Scientist: The target is a bacterial AMP-binding enzyme, with this sequence: GPFDVESALIEHPAVIEAAVIGKPDPERTELVKAFVVLQPQFRADAALAEELKQHVRKRLSAHAYPREVEFVDELPKTPSGKIQRFLLRNQEIAKAQAGVN

The starting antibody Fv, numbered sequentially along each chain, is: VH: EVQLVESGGGLVQPGGSLRLSCAASGFDIEYSIMHWVRQAPGKGLEWVASIIPISGRTSYADSVKGRFTISADTSKNTAYLQMNSLRAEDTAVYYCARLGRNKRGHAGFDYWGQGTLVTVSS VL: DIQMTQSPSSLSASVGDRVTITCRASQSISNYLAWYQQKPGKAPKLLIYSASTLQSGVPSRFSGSRSGTDFTLTISSLQPEDFATYYCQQYYDYPFTFGQGTKVEIK

Predicted structure:
Amino acid sequence: GPFDVESALIEHPAVIEAAVIGKPDPERTELVKAFVVLQPQFRADAALAEELKQHVRKRLSAHAYPREVEFVDELPKTPSGKIQRFLLRNQEIAKAQAGVN
Amino acid sequence: EVQLVESGGGLVQPGGSLRLSCAASGFDIEYSIMHWVRQAPGKGLEWVASIIPISGRTSYADSVKGRFTISADTSKNTAYLQMNSLRAEDTAVYYCARLGRNKRGHAGFDYWGQGTLVTVSS
Amino acid sequence: DIQMTQSPSSLSASVGDRVTITCRASQSISNYLAWYQQKPGKAPKLLIYSASTLQSGVPSRFSGSRSGTDFTLTISSLQPEDFATYYCQQYYDYPFTFGQGTKVEIK
């Protein structure tokens, strides 16, 4: 499940925190997408994104890793500190409806 | 309990080589960031190198790039520092250290070994 | 590279005194700042991380604070066992860098 993917991502020492959602996809209906906050000494680039995907794939299974990784400065949270994954999902739905890919 | 034990220091001539080892126990280095920090006699602390064993990513201080290589063997839970083309200014106590981690990020170097002395002298 | 400028380089104080050591970063490092204590012949020991968070097992007389790029280590009531050299260190970006150290001597 999504919590297993988040836990695997957080094992990597570059990752401060992560949120995983299912995003809309024209071909697959939904894809697993991860939003990742990095420790400051790590560069947010394609090489690290691929490294994180492969780490999760190795840790869990070939079918359980995120297909997309987006690096963000912070995750949306409630005042009590709980991550608001629905906001991330709503943003992805809005992107898909506008044809932004 | 977390422990780090360095070994491999000694006396070496300029241009020579040494390999330092850092044997870890009480945690898996695979999911850590391991570091070498040195301290010349009577001087302050200088960061030397780091490795993330799970990925093999490394970083080096400019003073040692091209001469030193940090590595890890996760099956032995041990980090290494291969030091080549040694110079007098490399004379120092070499510590290995772990970059600590909690749920809110990195927590500084929370565990250090006892250090191993490297002396580079004619 | 991020320079860490630490002051003073040394100080003498009496048991019971309040001691303040400062460290300035040459650029923003957020709260990615640690303080270490090192006694002669021993490895450094972590006191404070994240600028102000006390490491487990460290006495509460030690505290850290941040104002922008200025960081302060305070010992509220100096004890005989606090005779040591103190270092600040940024772990925001590579290369990680240390201040030059502050030697605290007890009168």

Colleague: All the structures and binding effects we discuss are computed predictions, not measurements.

Scientist: Would you expect heavy Tyr31Arg with heavy Ile54Pro to loosen the antibody's hold on the target?

Colleague: Yes, the predicted hold is far looser. In the starting design, heavy Tyr31 in CDR-H1 rests against target Glu11, and heavy Ile54 in CDR-H2 against target His55. With the swaps, the antibody cannot be placed reliably on the target. Arginine might seem a good partner for glutamate, but it gives up the aromatic face, while proline restricts the backbone and could distort its loop. Either may be responsible, and the starting sequence remains the working design.

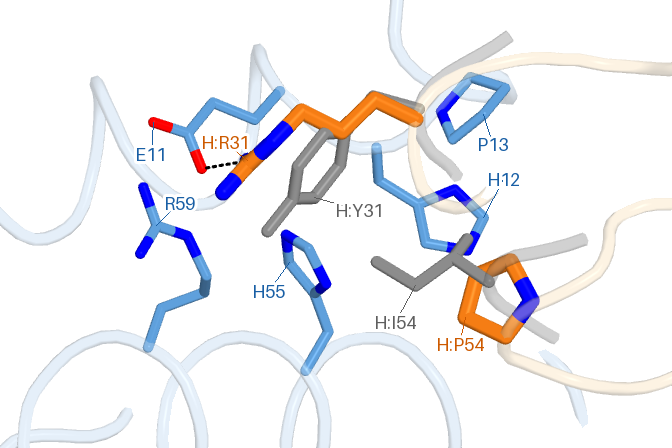
Heavy Tyr31Arg and Ile54Pro near target Glu11, His12, Pro13, His55 and Arg59, with old side chains in gray, new ones in orange and target residues in blue. In every panel, a dashed line is a polar contact in that particular model; the description keeps to bonds found in a majority of the models.

Scientist: Describe the binding consequence of light Tyr94Arg with light Phe96Leu.

Colleague: A large predicted decline. Both positions are in CDR-L3, where light Tyr94 lies against target Gln41 and light Phe96 just grazes it. The variant has no dependable bound arrangement from which to read new contacts. Removing both rings may take away the surface that accommodates this glutamine, though their effects cannot be separated here. Neither swap is kept.

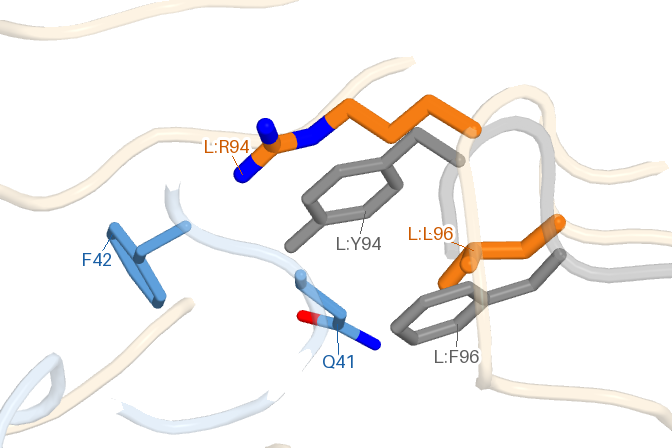
Light Tyr94Arg and Phe96Leu beside target Gln41 and Phe42.

Scientist: Evaluate light Tyr94Glu on its own: better binder, worse binder, or equivalent?

Colleague: A far worse binder, as modelled. The tyrosine ring that meets target Gln41 gives way to a shorter, negatively charged side chain, and again no trustworthy complex emerges. This time a single swap is enough to do it. Glutamate probably offers too little packing surface, and its charge is costly to shield from water.

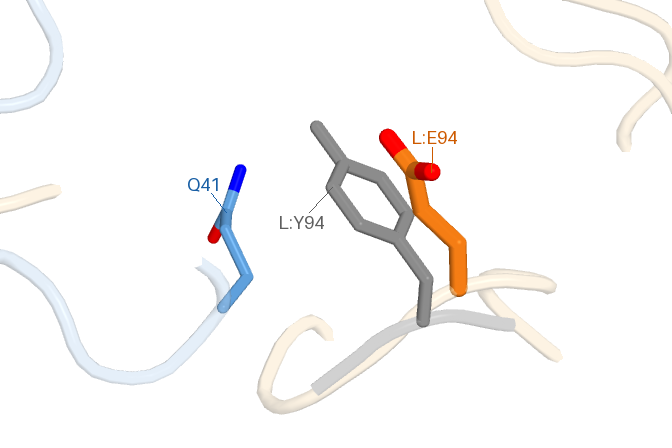
Light Tyr94Glu next to target Gln41.

Scientist: Can I order light Asn31Lys without worrying about losing binding?

Colleague: Yes, going by the prediction, binding should hold about steady. Neither asparagine nor lysine at this CDR-L1 position makes a lasting contact with the target, which probably explains why the extra length and charge are tolerated. With no clear gain, the working design keeps its asparagine.

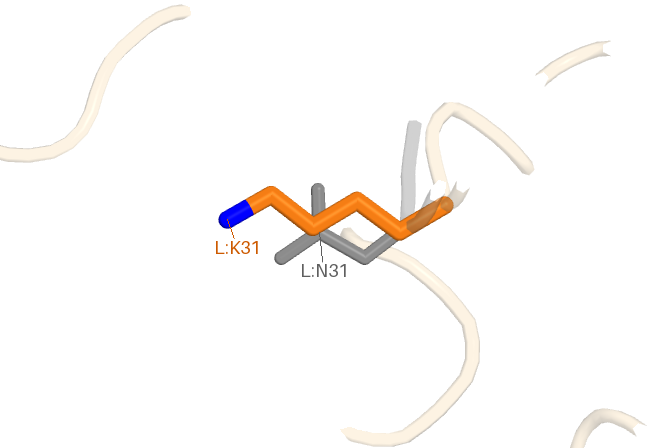
Light Asn31Lys, with no target residue near enough to be drawn.

Scientist: For my report, what is the expected effect of heavy His106Lys with light Tyr32Val?

Colleague: They are expected to diminish binding. Beforehand, heavy His106 in CDR-H3 leans on target Gln39, and light Tyr32 in CDR-L1 covers target Pro40. The lysine still meets Gln39, adds a hydrogen bond to it through its own backbone, and bonds to the target backbone at Ile10, His12 and Val15. The valine, however, leaves Pro40 and only skims target Gln39 and Gln41, and the antibody sits differently. The new hydrogen bonds apparently do not make up for the lost ring packing or the shift, so the pair is dropped.

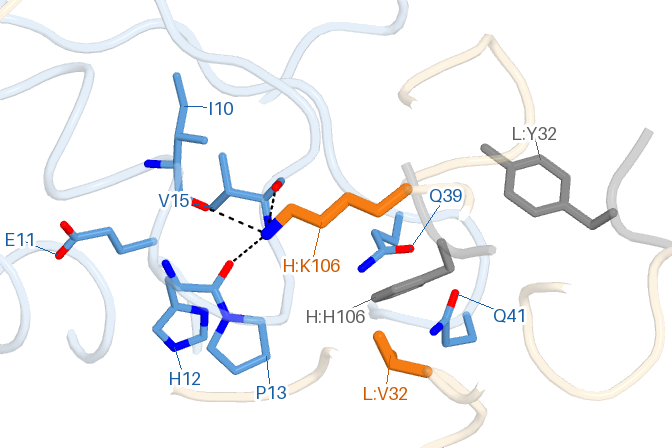
Heavy His106Lys and light Tyr32Val with target Ile10 through Pro13, Val15, Gln39 and Gln41.

Scientist: Would you expect heavy Arg57Trp with heavy His106Asn to weaken the grip?

Colleague: Yes, the computed grip weakens greatly. Heavy Arg57 in CDR-H2 lies along target Glu51, a helix residue, and forms a salt bridge with it, while heavy His106 contacts target Gln39. After the swaps, the antibody's position is too uncertain to describe. Tryptophan cannot supply the positive charge, and asparagine has less surface than histidine. The missing salt bridge is a plausible cause, but this design does not isolate it.

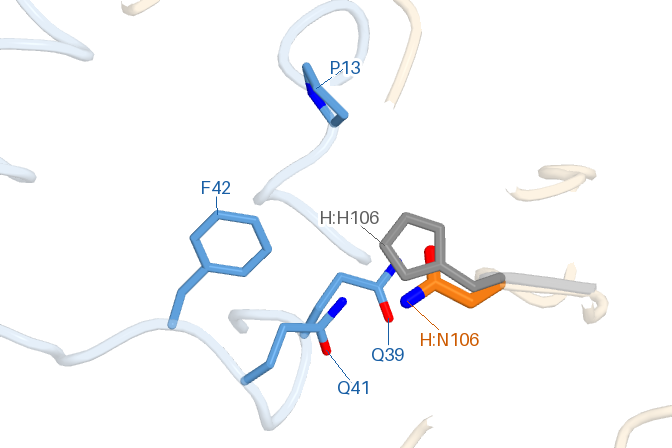
Heavy His106Asn, with the variant laid onto the earlier design's pose, near target Pro13, Gln39, Gln41 and Phe42.

Scientist: Sum up the binding consequence of light Tyr94Leu.

Colleague: A predicted decline. Unlike tyrosine, leucine makes no consistent contact with target Gln41 or anything else on the target. Elsewhere, heavy Ile54 gains contact with target His12, while heavy Arg101 loses its packing against target Pro13. Since both glutamate and leucine fall short at light 94, the position seems to need the reach and flat face of a ring, beyond simple hydrophobicity. Tyrosine stays.

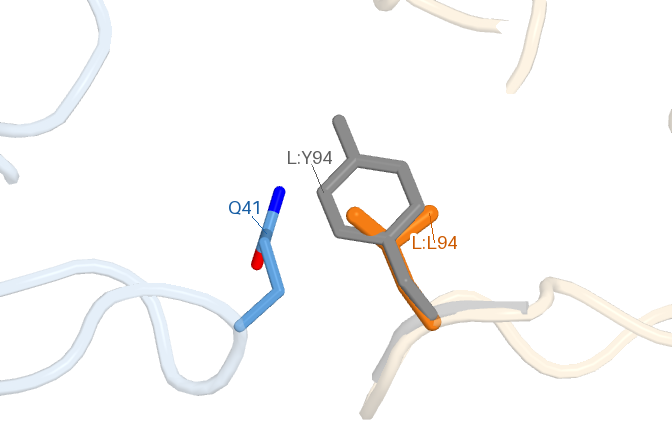
Light Tyr94Leu beside target Gln41.

Scientist: How does heavy Arg101Leu with light Asp93Asn rate: better, worse, or equivalent?

Colleague: Worse, in predicted binding. Heavy Arg101 in CDR-H3 hydrogen-bonds to the target backbone at Ile10, Glu11, His12 and Val15, and lies against Pro13. Arginine's guanidinium group is well suited to gathering backbone carbonyls in this way. Leucine retains the proline contact but loses those bonds. In CDR-L3, light 93 only brushes target Gln41 with either side chain. That makes the arginine swap the likelier cause, although the light-chain swap also removes a charge and cannot be cleared.

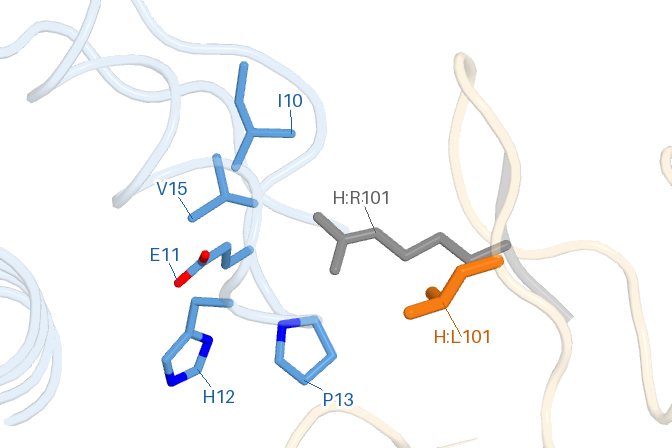
Heavy Arg101Leu with target Ile10, Glu11, His12, Pro13 and Val15.

Scientist: Could I order heavy Ser32Leu without sacrificing binding?

Colleague: Yes, binding is predicted to improve. This CDR-H1 residue makes only glancing contact with target Pro13, whether serine or leucine. The gains appear in neighboring CDR-H2, where heavy Ile52 now meets target His12, and heavy Ile54 meets target Glu11 and His12. The larger hydrophobic side chain may support the antibody's loops so that those isoleucines settle closer to the target. This becomes the working design.

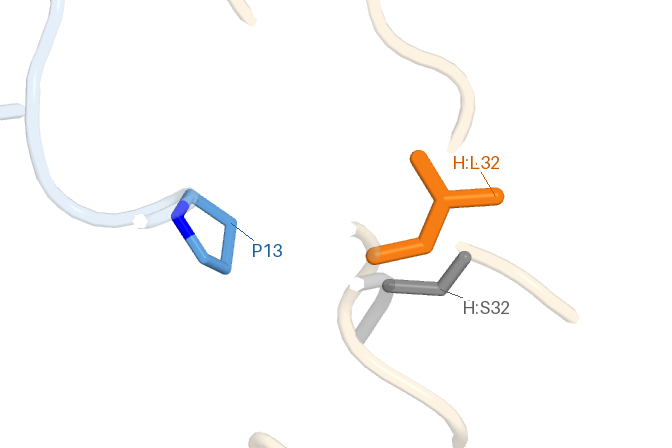
Heavy Ser32Leu near target Pro13.

Scientist: I need a short answer on light Tyr32Glu: what is its expected effect?

Colleague: It is expected to reduce binding relative to the new working design. Glutamate still sits against target Pro40, as tyrosine does, so the contacts alone do not explain the drop. Aromatic faces pair well with proline rings, and a flexible, charged side chain is probably a poor substitute. That reading also fits the earlier design with valine here, although it carries a second swap.

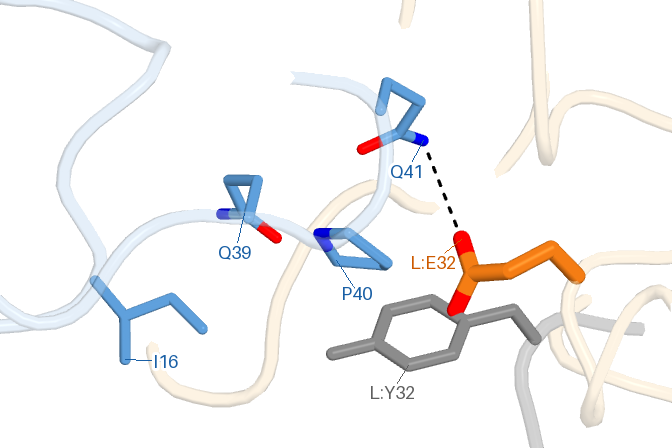
Light Tyr32Glu with target Ile16, Gln39, Pro40 and Gln41.

Scientist: Would heavy Leu99Lys with light Phe96Trp loosen the hold?

Colleague: Yes, the modelled hold loosens. Heavy Leu99 in CDR-H3 scarcely reaches target Gln41, and lysine only skims Gln39 and Gln41. Light Phe96 packs against Gln41 in the current working design, whereas the bulkier tryptophan hardly meets it. The backbone of heavy Gly105 gains a hydrogen bond to target Gln39, but heavy Ile33, Ile52 and Ile54 lose contact with target Phe42, His12 and Glu11, respectively. The added bulk, the added charge or both may disturb the fit, and neither swap carries forward.

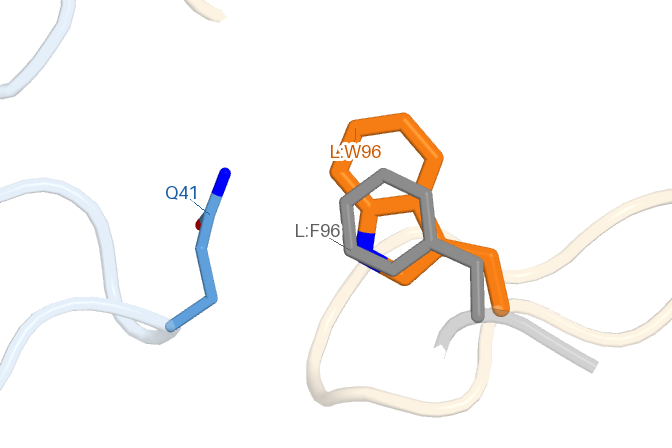
Light Phe96Trp next to target Gln41.

Scientist: Briefly, what is the binding consequence of heavy Arg104Asp with light Tyr91Glu?

Colleague: A predicted improvement. Heavy Arg104 in CDR-H3 has no persistent target contact, and aspartate just brushes target Ile16. Light Tyr91 in CDR-L3 grazes target Gln41, and glutamate grazes Pro40 and Gln41. Heavy His106 even loses a hydrogen bond to the backbone of target Pro13, so the contacts do not account for the gain. Both swaps make the antibody more negative, which might improve the local charge balance, but neither can be credited alone. Both join heavy Leu32 in the working design.

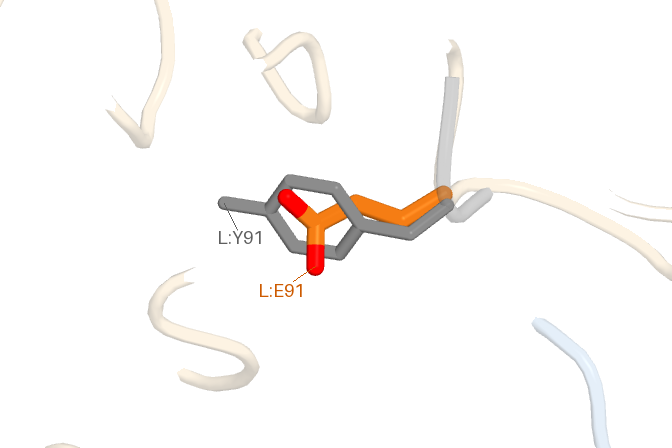
Light Tyr91Glu, with no target residue close enough to appear.

Scientist: Evaluate light Tyr92Gln with light Tyr94Ile: better binder, worse binder, or equivalent?

Colleague: A worse binder, by prediction. Light Tyr92 in CDR-L3 has two roles: its side chain lies against target Pro40, and its backbone hydrogen-bonds to the backbone of target Gln41. Glutamine preserves the bond but loses the packing. Isoleucine at light 94, like leucine, fails to maintain the tyrosine's contact with Gln41. Both losses suggest that this target loop prefers broad aromatic surfaces, and the working design keeps both tyrosines.

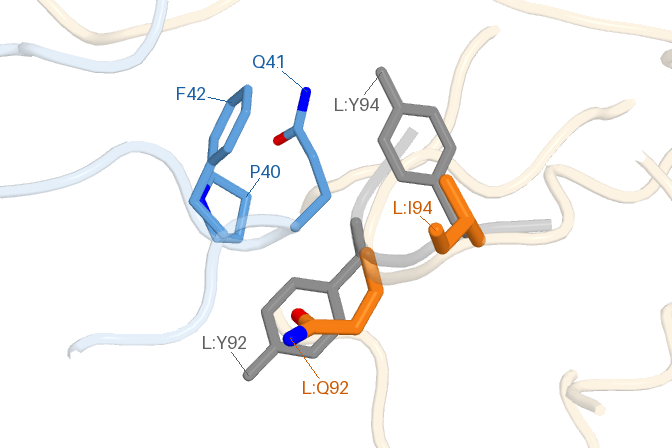
Light Tyr92Gln and Tyr94Ile beside target Pro40, Gln41 and Phe42.

Scientist: Can I order heavy Ile33Tyr with heavy His106Tyr and expect to keep binding?

Colleague: No, predicted binding drops sharply. Heavy Ile33 in CDR-H1 fits against target Pro13 and Phe42. Heavy His106 by now contacts target Gln39 and Gln41 and hydrogen-bonds to the latter. With the tyrosines, no reliable binding arrangement appears. Each is larger than the residue it replaces, so crowding at either site is a reasonable guess. The pair is set aside.

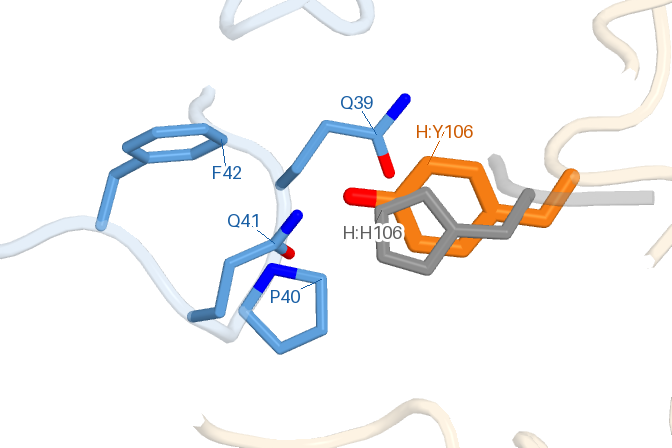
Heavy His106Tyr, with the variant overlaid on the earlier design's pose, near target Gln39, Pro40, Gln41 and Phe42.

Scientist: What expected effect should I report for light Tyr92Lys?

Colleague: It is expected to diminish binding. Lysine retains both the contact with target Pro40 and the backbone bond to target Gln41, and heavy His106 gains a hydrogen bond to target Gln39. Nothing in those contacts explains a loss. As with glutamine at this position, a flexible polar chain may simply cover the proline less well than a ring does. Light Tyr92 stays.

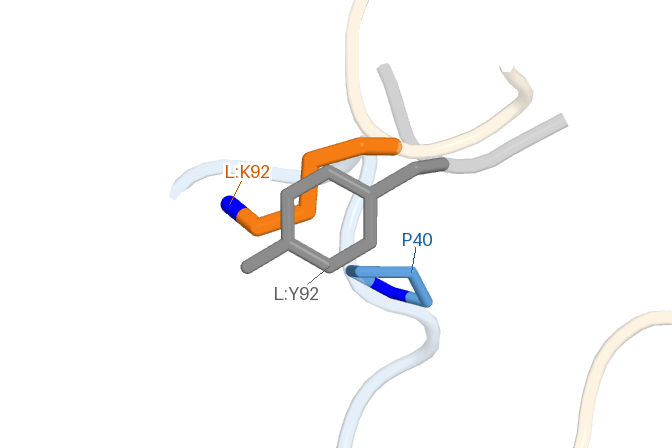
Light Tyr92Lys next to target Pro40.

Scientist: Would you expect heavy Leu32Ser, which restores the starting residue, to loosen the hold?

Colleague: Yes, the predicted hold becomes much looser. Either residue makes only marginal contact with target Pro13, but with serine, heavy Ile54 no longer packs against target His12, nor heavy Arg57 against target Glu51. Together with the forward swap, this supports the inference that leucine works indirectly by positioning CDR-H2. The working design keeps it.

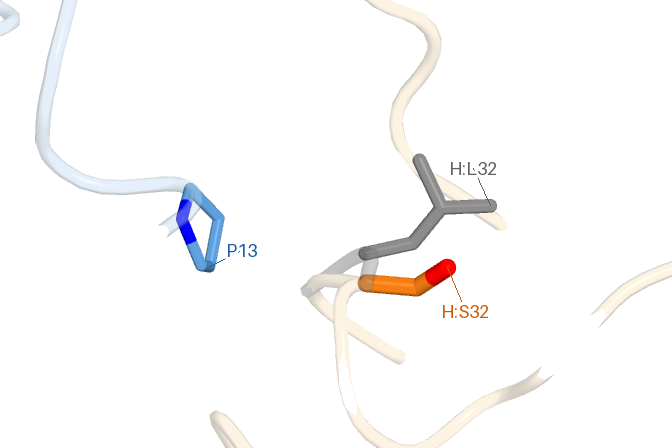
Heavy Leu32Ser near target Pro13.

Scientist: Which design comes out best overall?

Colleague: The one carrying heavy Ser32Leu, heavy Arg104Asp and light Tyr91Glu. It is predicted to bind far better than the start, and its interface is modelled with confidence. Its sequence is: VH: EVQLVESGGGLVQPGGSLRLSCAASGFDIEYLIMHWVRQAPGKGLEWVASIIPISGRTSYADSVKGRFTISADTSKNTAYLQMNSLRAEDTAVYYCARLGRNKDGHAGFDYWGQGTLVTVSS VL: DIQMTQSPSSLSASVGDRVTITCRASQSISNYLAWYQQKPGKAPKLLIYSASTLQSGVPSRFSGSRSGTDFTLTISSLQPEDFATYYCQQEYDYPFTFGQGTKVEIK

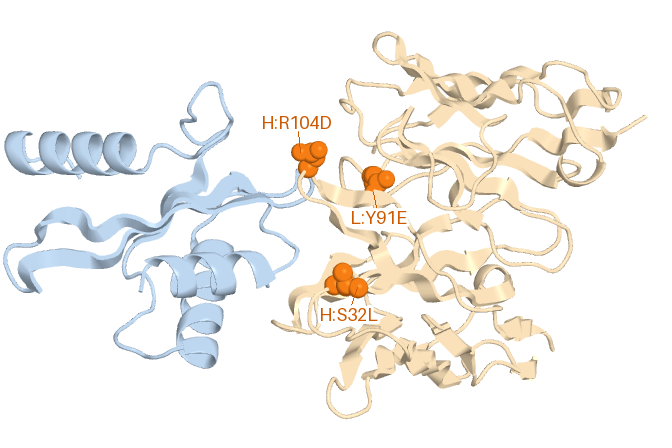
The whole final complex, with the target in pale blue, the antibody in pale orange and the side chains that differ from the start as orange spheres.

Scientist: So what does this target want from a binder?

Colleague: The predictions favor arginine at heavy 101 to bond with the target backbone around Ile10 to Val15, and compact hydrophobic side chains at heavy 33, 52 and 54 against target His12, Pro13, Phe42 and His55. Heavy Tyr31 covers target Glu11, while heavy Ser55 and Arg57 give target Glu51 a hydrogen bond and a salt bridge. For the target loop from Gln39 to Arg43, they favor aromatic rings: light Tyr32 and Tyr92 at Pro40, and light Tyr94 and Phe96 at Gln41. Heavy His106 meets that loop's glutamines, and light Asp93 forms a salt bridge with its Arg43.

Around those contacts, the predictions favor leucine at heavy 32 and the acidic pair at heavy 104 and light 91. They argue against trading the contacting light-chain tyrosines for charged or aliphatic residues. Less certainly, because those swaps come in pairs, they also disfavor removing heavy Arg57 or Arg101, putting proline at heavy 54, or enlarging heavy 33, heavy 106 or light 96.